# Fitting an antibody to a bacterial GAF domain-containing protein

How does a binder cover a patch of helix where alanine, threonine and tryptophan sit among acidic and basic side chains? It must bury nonpolar surface without stranding a charge away from water. That is the problem this bacterial GAF domain-containing protein poses.

Target: MNSAFENKLNGMLYSLLSWDQLAAFWTRLDTDAAWYLYAVGEAVPTQPASSEQVKTFVREIDLLLRRDHDESYCGIVYADDVNQPTFVKIYDPNNLGVSCGSSKVAILPGWVMSQVPPVDLKPLVVPASRKRWWQSLVGAQ

Starting antibody Fv: VH: EVKLQESGGGLVQPGGSLKLSCATSGFTFSSYNMYWVRQTPEKRLEWVAYISKGSSLTYYPDTVKGRFTISRDNAKNTLYLQMSRLKSEDTAMYYCARANIQYGMDYWGQGTTVTVSS VL: DIVLTQSPSSLSASLGDTITITCHASQNVNNLLSWYQQKPGNIPKLLIYKASSLFTGVPSRFSGSGSGTGFTLTISSLQPEDIATYYCQQEFSFPVTFGGGTKLEIK

The two are predicted to dock like this:
Amino acid sequence: MNSAFENKLNGMLYSLLSWDQLAAFWTRLDTDAAWYLYAVGEAVPTQPASSEQVKTFVREIDLLLRRDHDESYCGIVYADDVNQPTFVKIYDPNNLGVSCGSSKVAILPGWVMSQVPPVDLKPLVVPASRKRWWQSLVGAQ
Amino acid sequence: EVKLQESGGGLVQPGGSLKLSCATSGFTFSSYNMYWVRQTPEKRLEWVAYISKGSSLTYYPDTVKGRFTISRDNAKNTLYLQMSRLKSEDTAMYYCARANIQYGMDYWGQGTTVTVSS
Amino acid sequence: DIVLTQSPSSLSASLGDTITITCHASQNVNNLLSWYQQKPGNIPKLLIYKASSLFTGVPSRFSGSGSGTGFTLTISSLQPEDIATYYCQQEFSFPVTFGGGTKLEIK
Repeated sequence: MNSAFENKLNGMLYSLLSWDQLAAFWTRLDTDAAWYLYAVGEAVPTQPASSEQVKTFVREIDLLLRRDHDESYCGIVYADDVNQPTFVKIYDPNNLGVSCGSSKVAILPGWVMSQVPPVDLKPLVVPASRKRWWQSLVGAQ
Repeated sequence: EVKLQESGGGLVQPGGSLKLSCATSGFTFSSYNMYWVRQTPEKRLEWVAYISKGSSLTYYPDTVKGRFTISRDNAKNTLYLQMSRLKSEDTAMYYCARANIQYGMDYWGQGTTVTVSS
Repeated sequence: DIVLTQSPSSLSASLGDTITITCHASQNVNNLLSWYQQKPGNIPKLLIYKASSLFTGVPSRFSGSGSGTGFTLTISSLQPEDIATYYCQQEFSFPVTFGGGTKLEIK
């Protein structure tokens, strides 16, 4: 039996294909809702983030993705509902190249925003720069 | 009762600047994202700017990016639009609108007119 | 940019008629399409959100349908107060864009 988190993670999710769609998507995300913010490979959150933490995360993750996924398209952010999201899966553009395309261990997201409590996804490798980036966000509380 | 009231419009020459204000009441301003939208003399509606409730996100169409700056003062329940390097095509009625996550632009202000002419 | 093309640009109809206005999006906007009414000399007011949902206080003679790229606004049992210009609007992708409007007159 899978947790509610795993059911969302493995369920039907829809890609935000363009940066303009992603920008518009952020305007529909309810930052006052109870969001768990989970950086895969870091401590699994046991409580929802504050609204200020959610707003900060959205701003900083948007900047990070645009900087590091320097393409004319997005395609690395997925949501359960593009209109009223309750679950958002975000791939790390710098961790896509680590995963070999011909022989697959499932590629894990870099980050998850979830209205249900997350479970540990147990990644094998987390880049030091991503650990520092995340620590600066959670330490800024 | 939700109320939005714009002010600060007027006649300016090309290259000039104006700052628009939108005073709000009847709702918790700090809990809502906000838009500026303009209506041209030809009656076309054009989105101009977006700001999130904490000012952490701002967005602009390419037609005004770099010339217009949206801002807000949540303590004063007021939204602003700083307009610089104005062009004749910026002539319009400027509305502020409340952004509701469920409904979109659910309440609009009365508008303030900006006329840019030489 | 997603272009919204409204049809017709204007129409004239009689009291009690049922009319339809169409809005075609140049790209998929899912169901994130709204309809606004602007009566002469007044500000725009929200009628329909998410393609088919009526905003608070809007009479049930207004209805919306469609998804993806094709949308319609239907007004049944036309009343004198329905004289207005009607605009569609999408917010699925930036820039937020509006249709060119449809001016409704009652003869």

All structures and outcomes here are computed predictions, not measurements. Binder residues are labelled heavy or light and numbered sequentially along each chain. Each variant is built on the running best and compared with it.

## Around target T27

Q: Heavy Y35, in CDR-H1, grazes target T27. Is heavy Y35→M predicted to strengthen or weaken the complex?

A: Neither. The methionine makes no lasting target contact, so the tyrosine's touch probably counts for little. The running best stays.

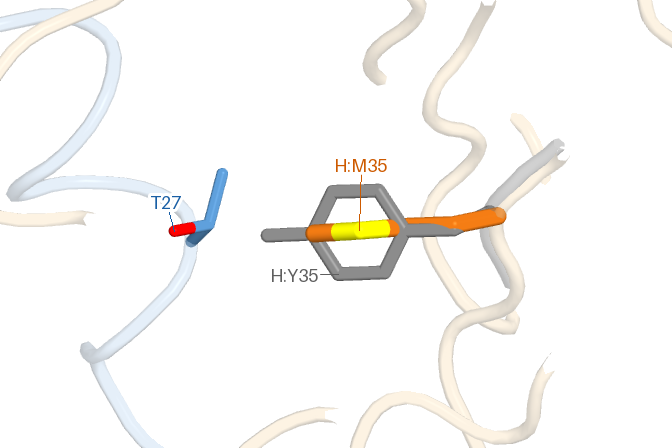
Heavy Y35→M near target T27, with the old side chain gray, the new one orange and the target blue. Here and below, any dashes link polar atoms that lie close in one sampled model; a bond that most other predictions lack is treated as absent in the text.

Q: Heavy I101, in CDR-H3, rests against target R28 and D30. What consequence does heavy I101→A have for predicted binding?

A: It becomes weaker, and the mutation is dropped. Alanine loses both contacts, likely being too short to reach. Light F92 gains target V82 without making up the loss.

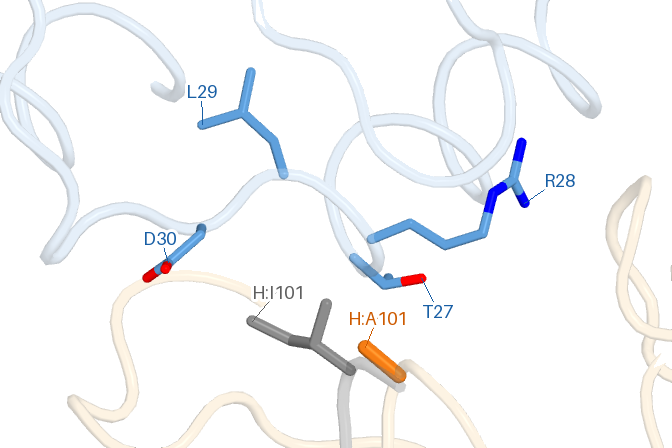
Heavy I101→A with target R28 and D30.

Q: Heavy N33 brushes target T27. Light F94, in CDR-L3, shares a backbone hydrogen bond with target D20 and covers D20, A23, A24 and T27. Is predicted binding lower or higher after heavy N33→Y + light F94→G?

A: Much lower, with no reliable binding arrangement. Glycine removes a ring from the helix face and tyrosine may crowd T27; either could be responsible.

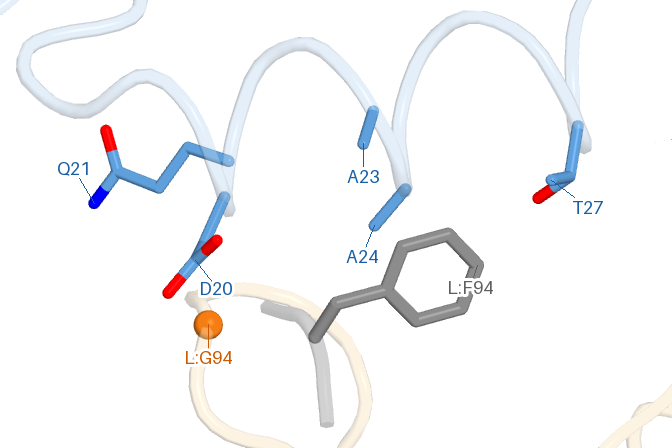
Light F94→G with target D20, A23, A24 and T27.

Q: Heavy Y59, in CDR-H2, lies on target A23 and T27. Would swapping the running best for the heavy Y59→W variant improve our hit?

A: Yes, a predicted improvement, and it becomes the running best. Tryptophan keeps A23 but gives up T27. Its broader ring may cover the helix better, though the contacts alone do not show why it wins.

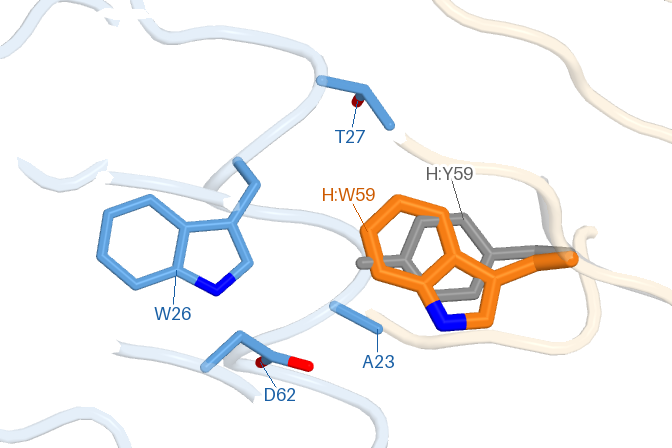
Heavy Y59→W with target A23, W26, T27 and D62.

## CDR-H2 and the neighboring loops

Q: Heavy G54 just reaches target K55, and light S93 sits against target Q21. What does heavy G54→Y + light S93→T do to predicted affinity?

A: It lowers it sharply. Yet the tyrosine hydrogen-bonds to target D32 and leans on S51 and K55, while the threonine adds a hydrogen bond to the Q21 backbone. These gains leave the loss unexplained, and neither mutation is kept.

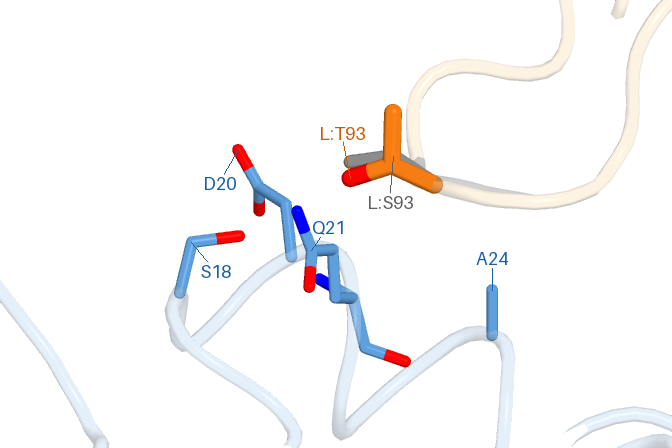
Light S93→T with target S18, D20 and Q21.

Q: Heavy L57 skims target W26, V58 and R59, while heavy I101 meets target R28 and D30. Should heavy L57→I + heavy I101→V strengthen or weaken the modelled complex?

A: It weakens it greatly, leaving no trustworthy placement. Valine may fall short as alanine did, or isoleucine's branch near the backbone may fit poorly. Even conservative swaps change shape.

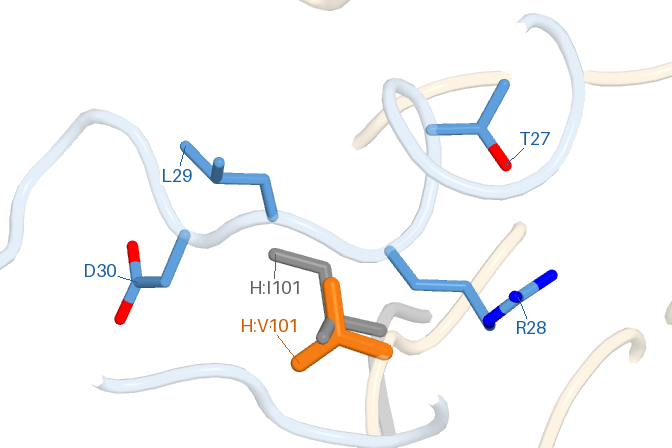
Heavy I101→V with target R28 and D30.

Q: In the running best, heavy N33 hydrogen-bonds to the backbone of target T27. What follows for predicted binding from heavy N33→Q?

A: It is essentially unchanged, so asparagine stays for now. Glutamine makes the same bond, suggesting that either amide can reach.

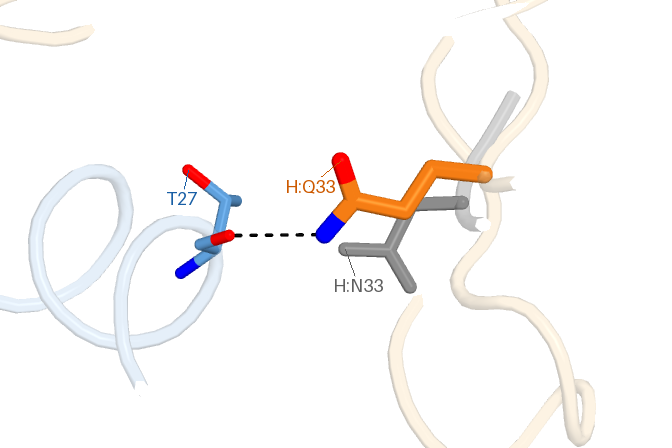
Heavy N33→Q with target T27.

Q: Heavy G54 is at the fringe of target K55, and light L32, in CDR-L1, presses on target R28 and N83. Is predicted binding lower or higher after heavy G54→L + light L32→K?

A: Far lower, and the binder finds no convincing position. Lysine may repel R28, or the heavy loop may need glycine's flexibility; the pair cannot tell us which.

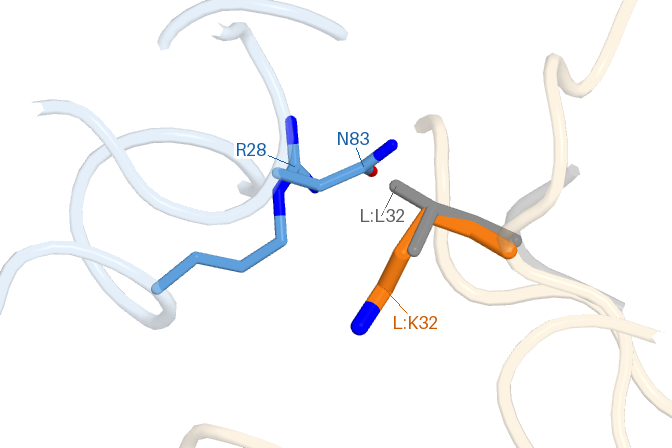
Light L32→K with target R28 and N83.

## Along the target helix from D20 to R28

Q: Light F92 lies against target Q21. Would the light F92→E variant improve on the running best?

A: No, it is a large predicted setback. Glutamate keeps the contact and even hydrogen-bonds to Q21. That bond probably cannot repay the loss of an aromatic surface and the cost of partly burying a charge.

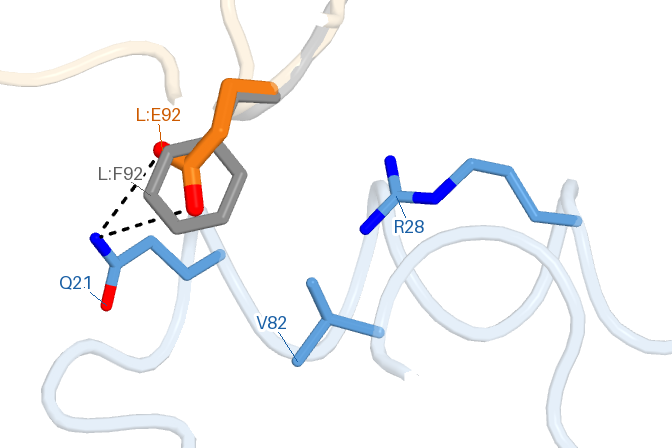
Light F92→E with target Q21, R28 and V82.

Q: Heavy N33 still bonds to the target T27 backbone. What does heavy N33→T do to predicted affinity?

A: It drops steeply, with no dependable model of the complex. Threonine is polar too, but likely too short and branched to stand in for an amide.

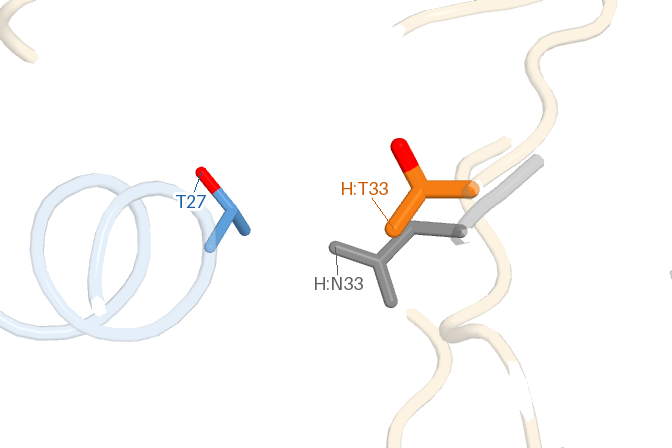
Heavy N33→T with target T27.

Q: Heavy Y50 rests on target T27, and heavy W59 on target A23. Is heavy Y50→Q + heavy W59→M predicted to strengthen or weaken the complex?

A: To weaken it severely. Both replacements hardly reach their partners. A new salt bridge from heavy K53 to target D30 brings no rescue, suggesting that one or both rings matter more.

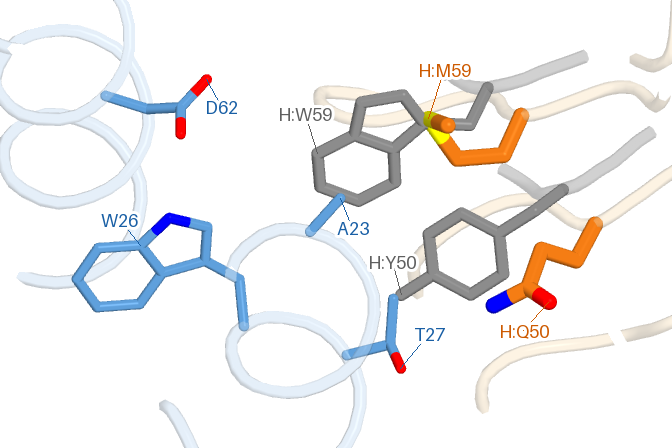
Heavy Y50→Q + heavy W59→M with target A23, W26 and T27.

Q: Heavy N33 bonds to the target T27 backbone; light F94 bonds backbone to backbone with target D20 and covers A23, A24 and T27. How does heavy N33→Q + light F94→H affect predicted binding?

A: It becomes stronger, and both mutations join the running best. Both hydrogen bonds persist, and histidine lies on D20, A23 and A24. Since glutamine alone was neutral, histidine probably drives the gain, perhaps because a polar ring suits the acidic D20.

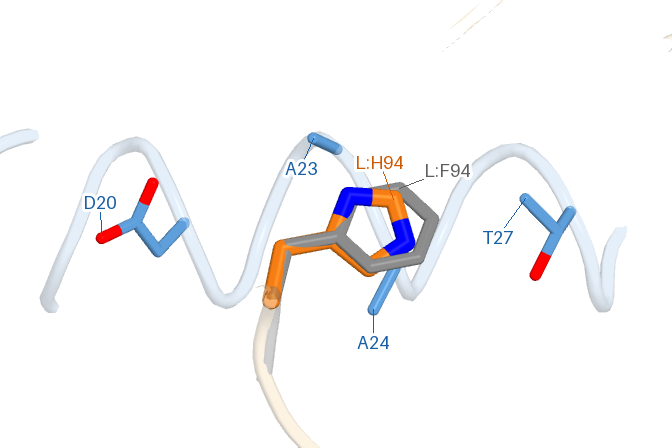
Light F94→H with target D20, A23, A24 and T27.

Q: Heavy Q33 now holds the target T27 backbone, and heavy G54 grazes target K55. Is predicted binding lower or higher after heavy Q33→R + heavy G54→L?

A: Much lower, with no credible docked arrangement. Arginine may be too large, or clash in charge with target R28. Every variant replacing heavy G54 has also fared badly, though always alongside another mutation.

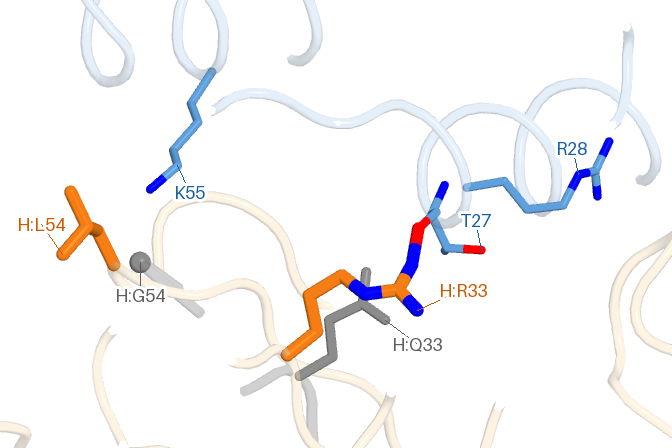
Heavy Q33→R + heavy G54→L with target T27, R28 and K55.

## The charged and polar rim

Q: Light L32 contacts target R28 and N83, and light S93 contacts target Q21. Would adopting light L32→E + light S93→D improve our hit?

A: No, it is a major predicted setback, and the binder's placement becomes uncertain. Aspartate may be repelled by target D20. Both charges have now fared poorly at light 32, hinting that leucine's nonpolar surface matters, though neither was tested alone.

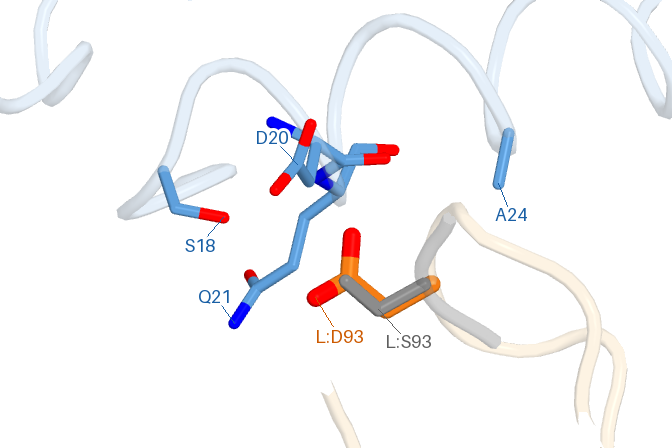
Light S93→D near target D20 and Q21, with the variant laid onto the earlier design's pose.

Q: Heavy S56 only brushes target K55 and R59, while light E91 makes a backbone hydrogen bond to target R28. What does heavy S56→E + light E91→D do to predicted affinity?

A: It raises it, giving a new running best. Glutamate settles against K55 and R59, aspartate preserves the R28 bond, and heavy L57 shifts from target R59 toward W26. An acid beside basic residues is a plausible benefit, but no salt bridge appears there and neither mutation is isolated.

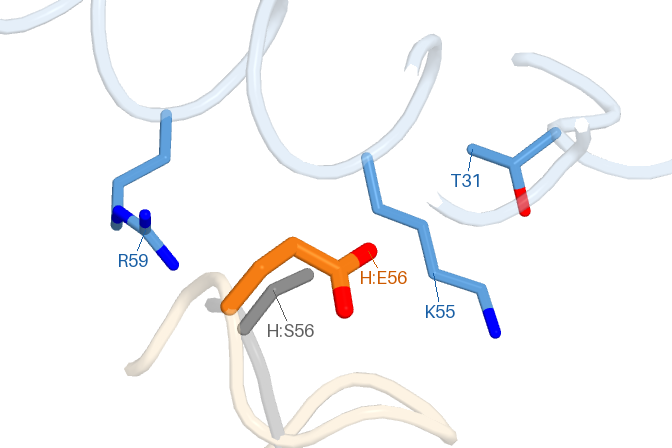
Heavy S56→E with target K55 and R59.

Q: Heavy L57 now sits on target W26 and V58, and heavy W59 spans target A23, D62 and R66. Does heavy L57→F + heavy W59→L strengthen or weaken the predicted complex?

A: It weakens it substantially. Phenylalanine retains only W26, and leucine only A23. Moving the ring from one position to the other apparently sacrifices coverage at both.

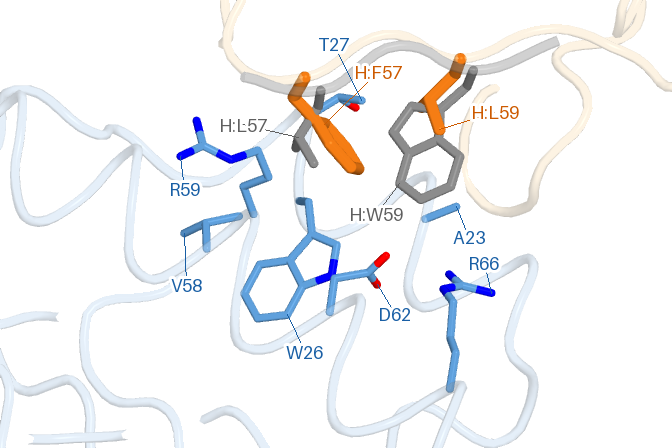
Heavy L57→F + heavy W59→L with target A23, W26, V58, D62 and R66.

Q: Light K50, in CDR-L2, makes a glancing contact with target Q84. What does light K50→A mean for predicted binding?

A: No real change. Alanine has no steady target partner, so this edge seems to contribute little. Lysine stays.

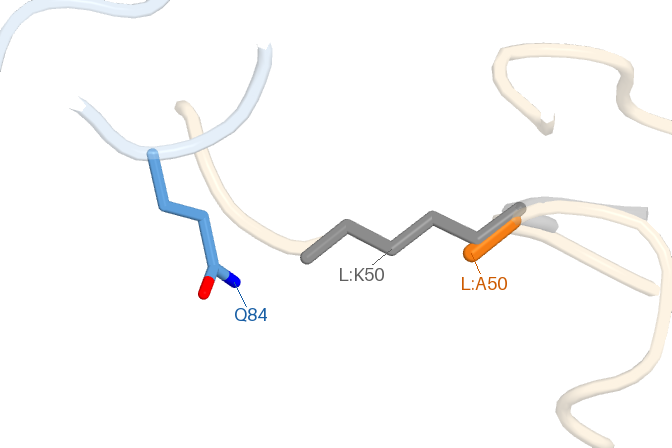
Light K50→A near target Q84.

## What the target wants

The best design carries heavy N33→Q + heavy S56→E + heavy Y59→W + light E91→D + light F94→H. Its modelled interface is confident, and it is predicted to bind far better than the start.

Final design: VH: EVKLQESGGGLVQPGGSLKLSCATSGFTFSSYQMYWVRQTPEKRLEWVAYISKGSELTWYPDTVKGRFTISRDNAKNTLYLQMSRLKSEDTAMYYCARANIQYGMDYWGQGTTVTVSS VL: DIVLTQSPSSLSASLGDTITITCHASQNVNNLLSWYQQKPGNIPKLLIYKASSLFTGVPSRFSGSGSGTGFTLTISSLQPEDIATYYCQQDFSHPVTFGGGTKLEIK

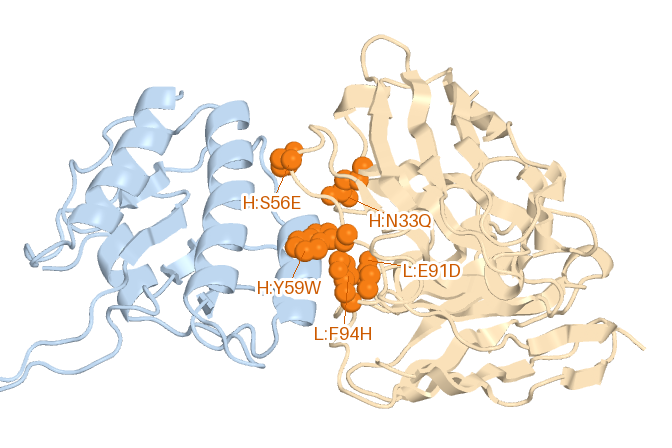
The final complex, target pale blue and binder pale orange, with side chains that differ from the start as orange spheres.

The predictions favor rings along the target helix: tryptophan at heavy 59 over A23, phenylalanine at light 92 against Q21 and, with less direct evidence, histidine at light 94 by D20 and tyrosine at heavy 50 on T27. They favor an amide at heavy 33 for the T27 backbone and isoleucine at heavy 101 against R28 and D30.

Paired mutations more tentatively support keeping heavy G54, heavy L57, light L32 and light S93, and combining glutamate at heavy 56, near target K55 and R59, with aspartate at light 91. The salt bridge from heavy K53 to target D32 is present at start and finish but untested, while heavy 35 and light 50 tolerate the changes tried.

The predictions argue against shrinking the packing side chains, putting charges in their place, or trading a ring for a hydrogen bond.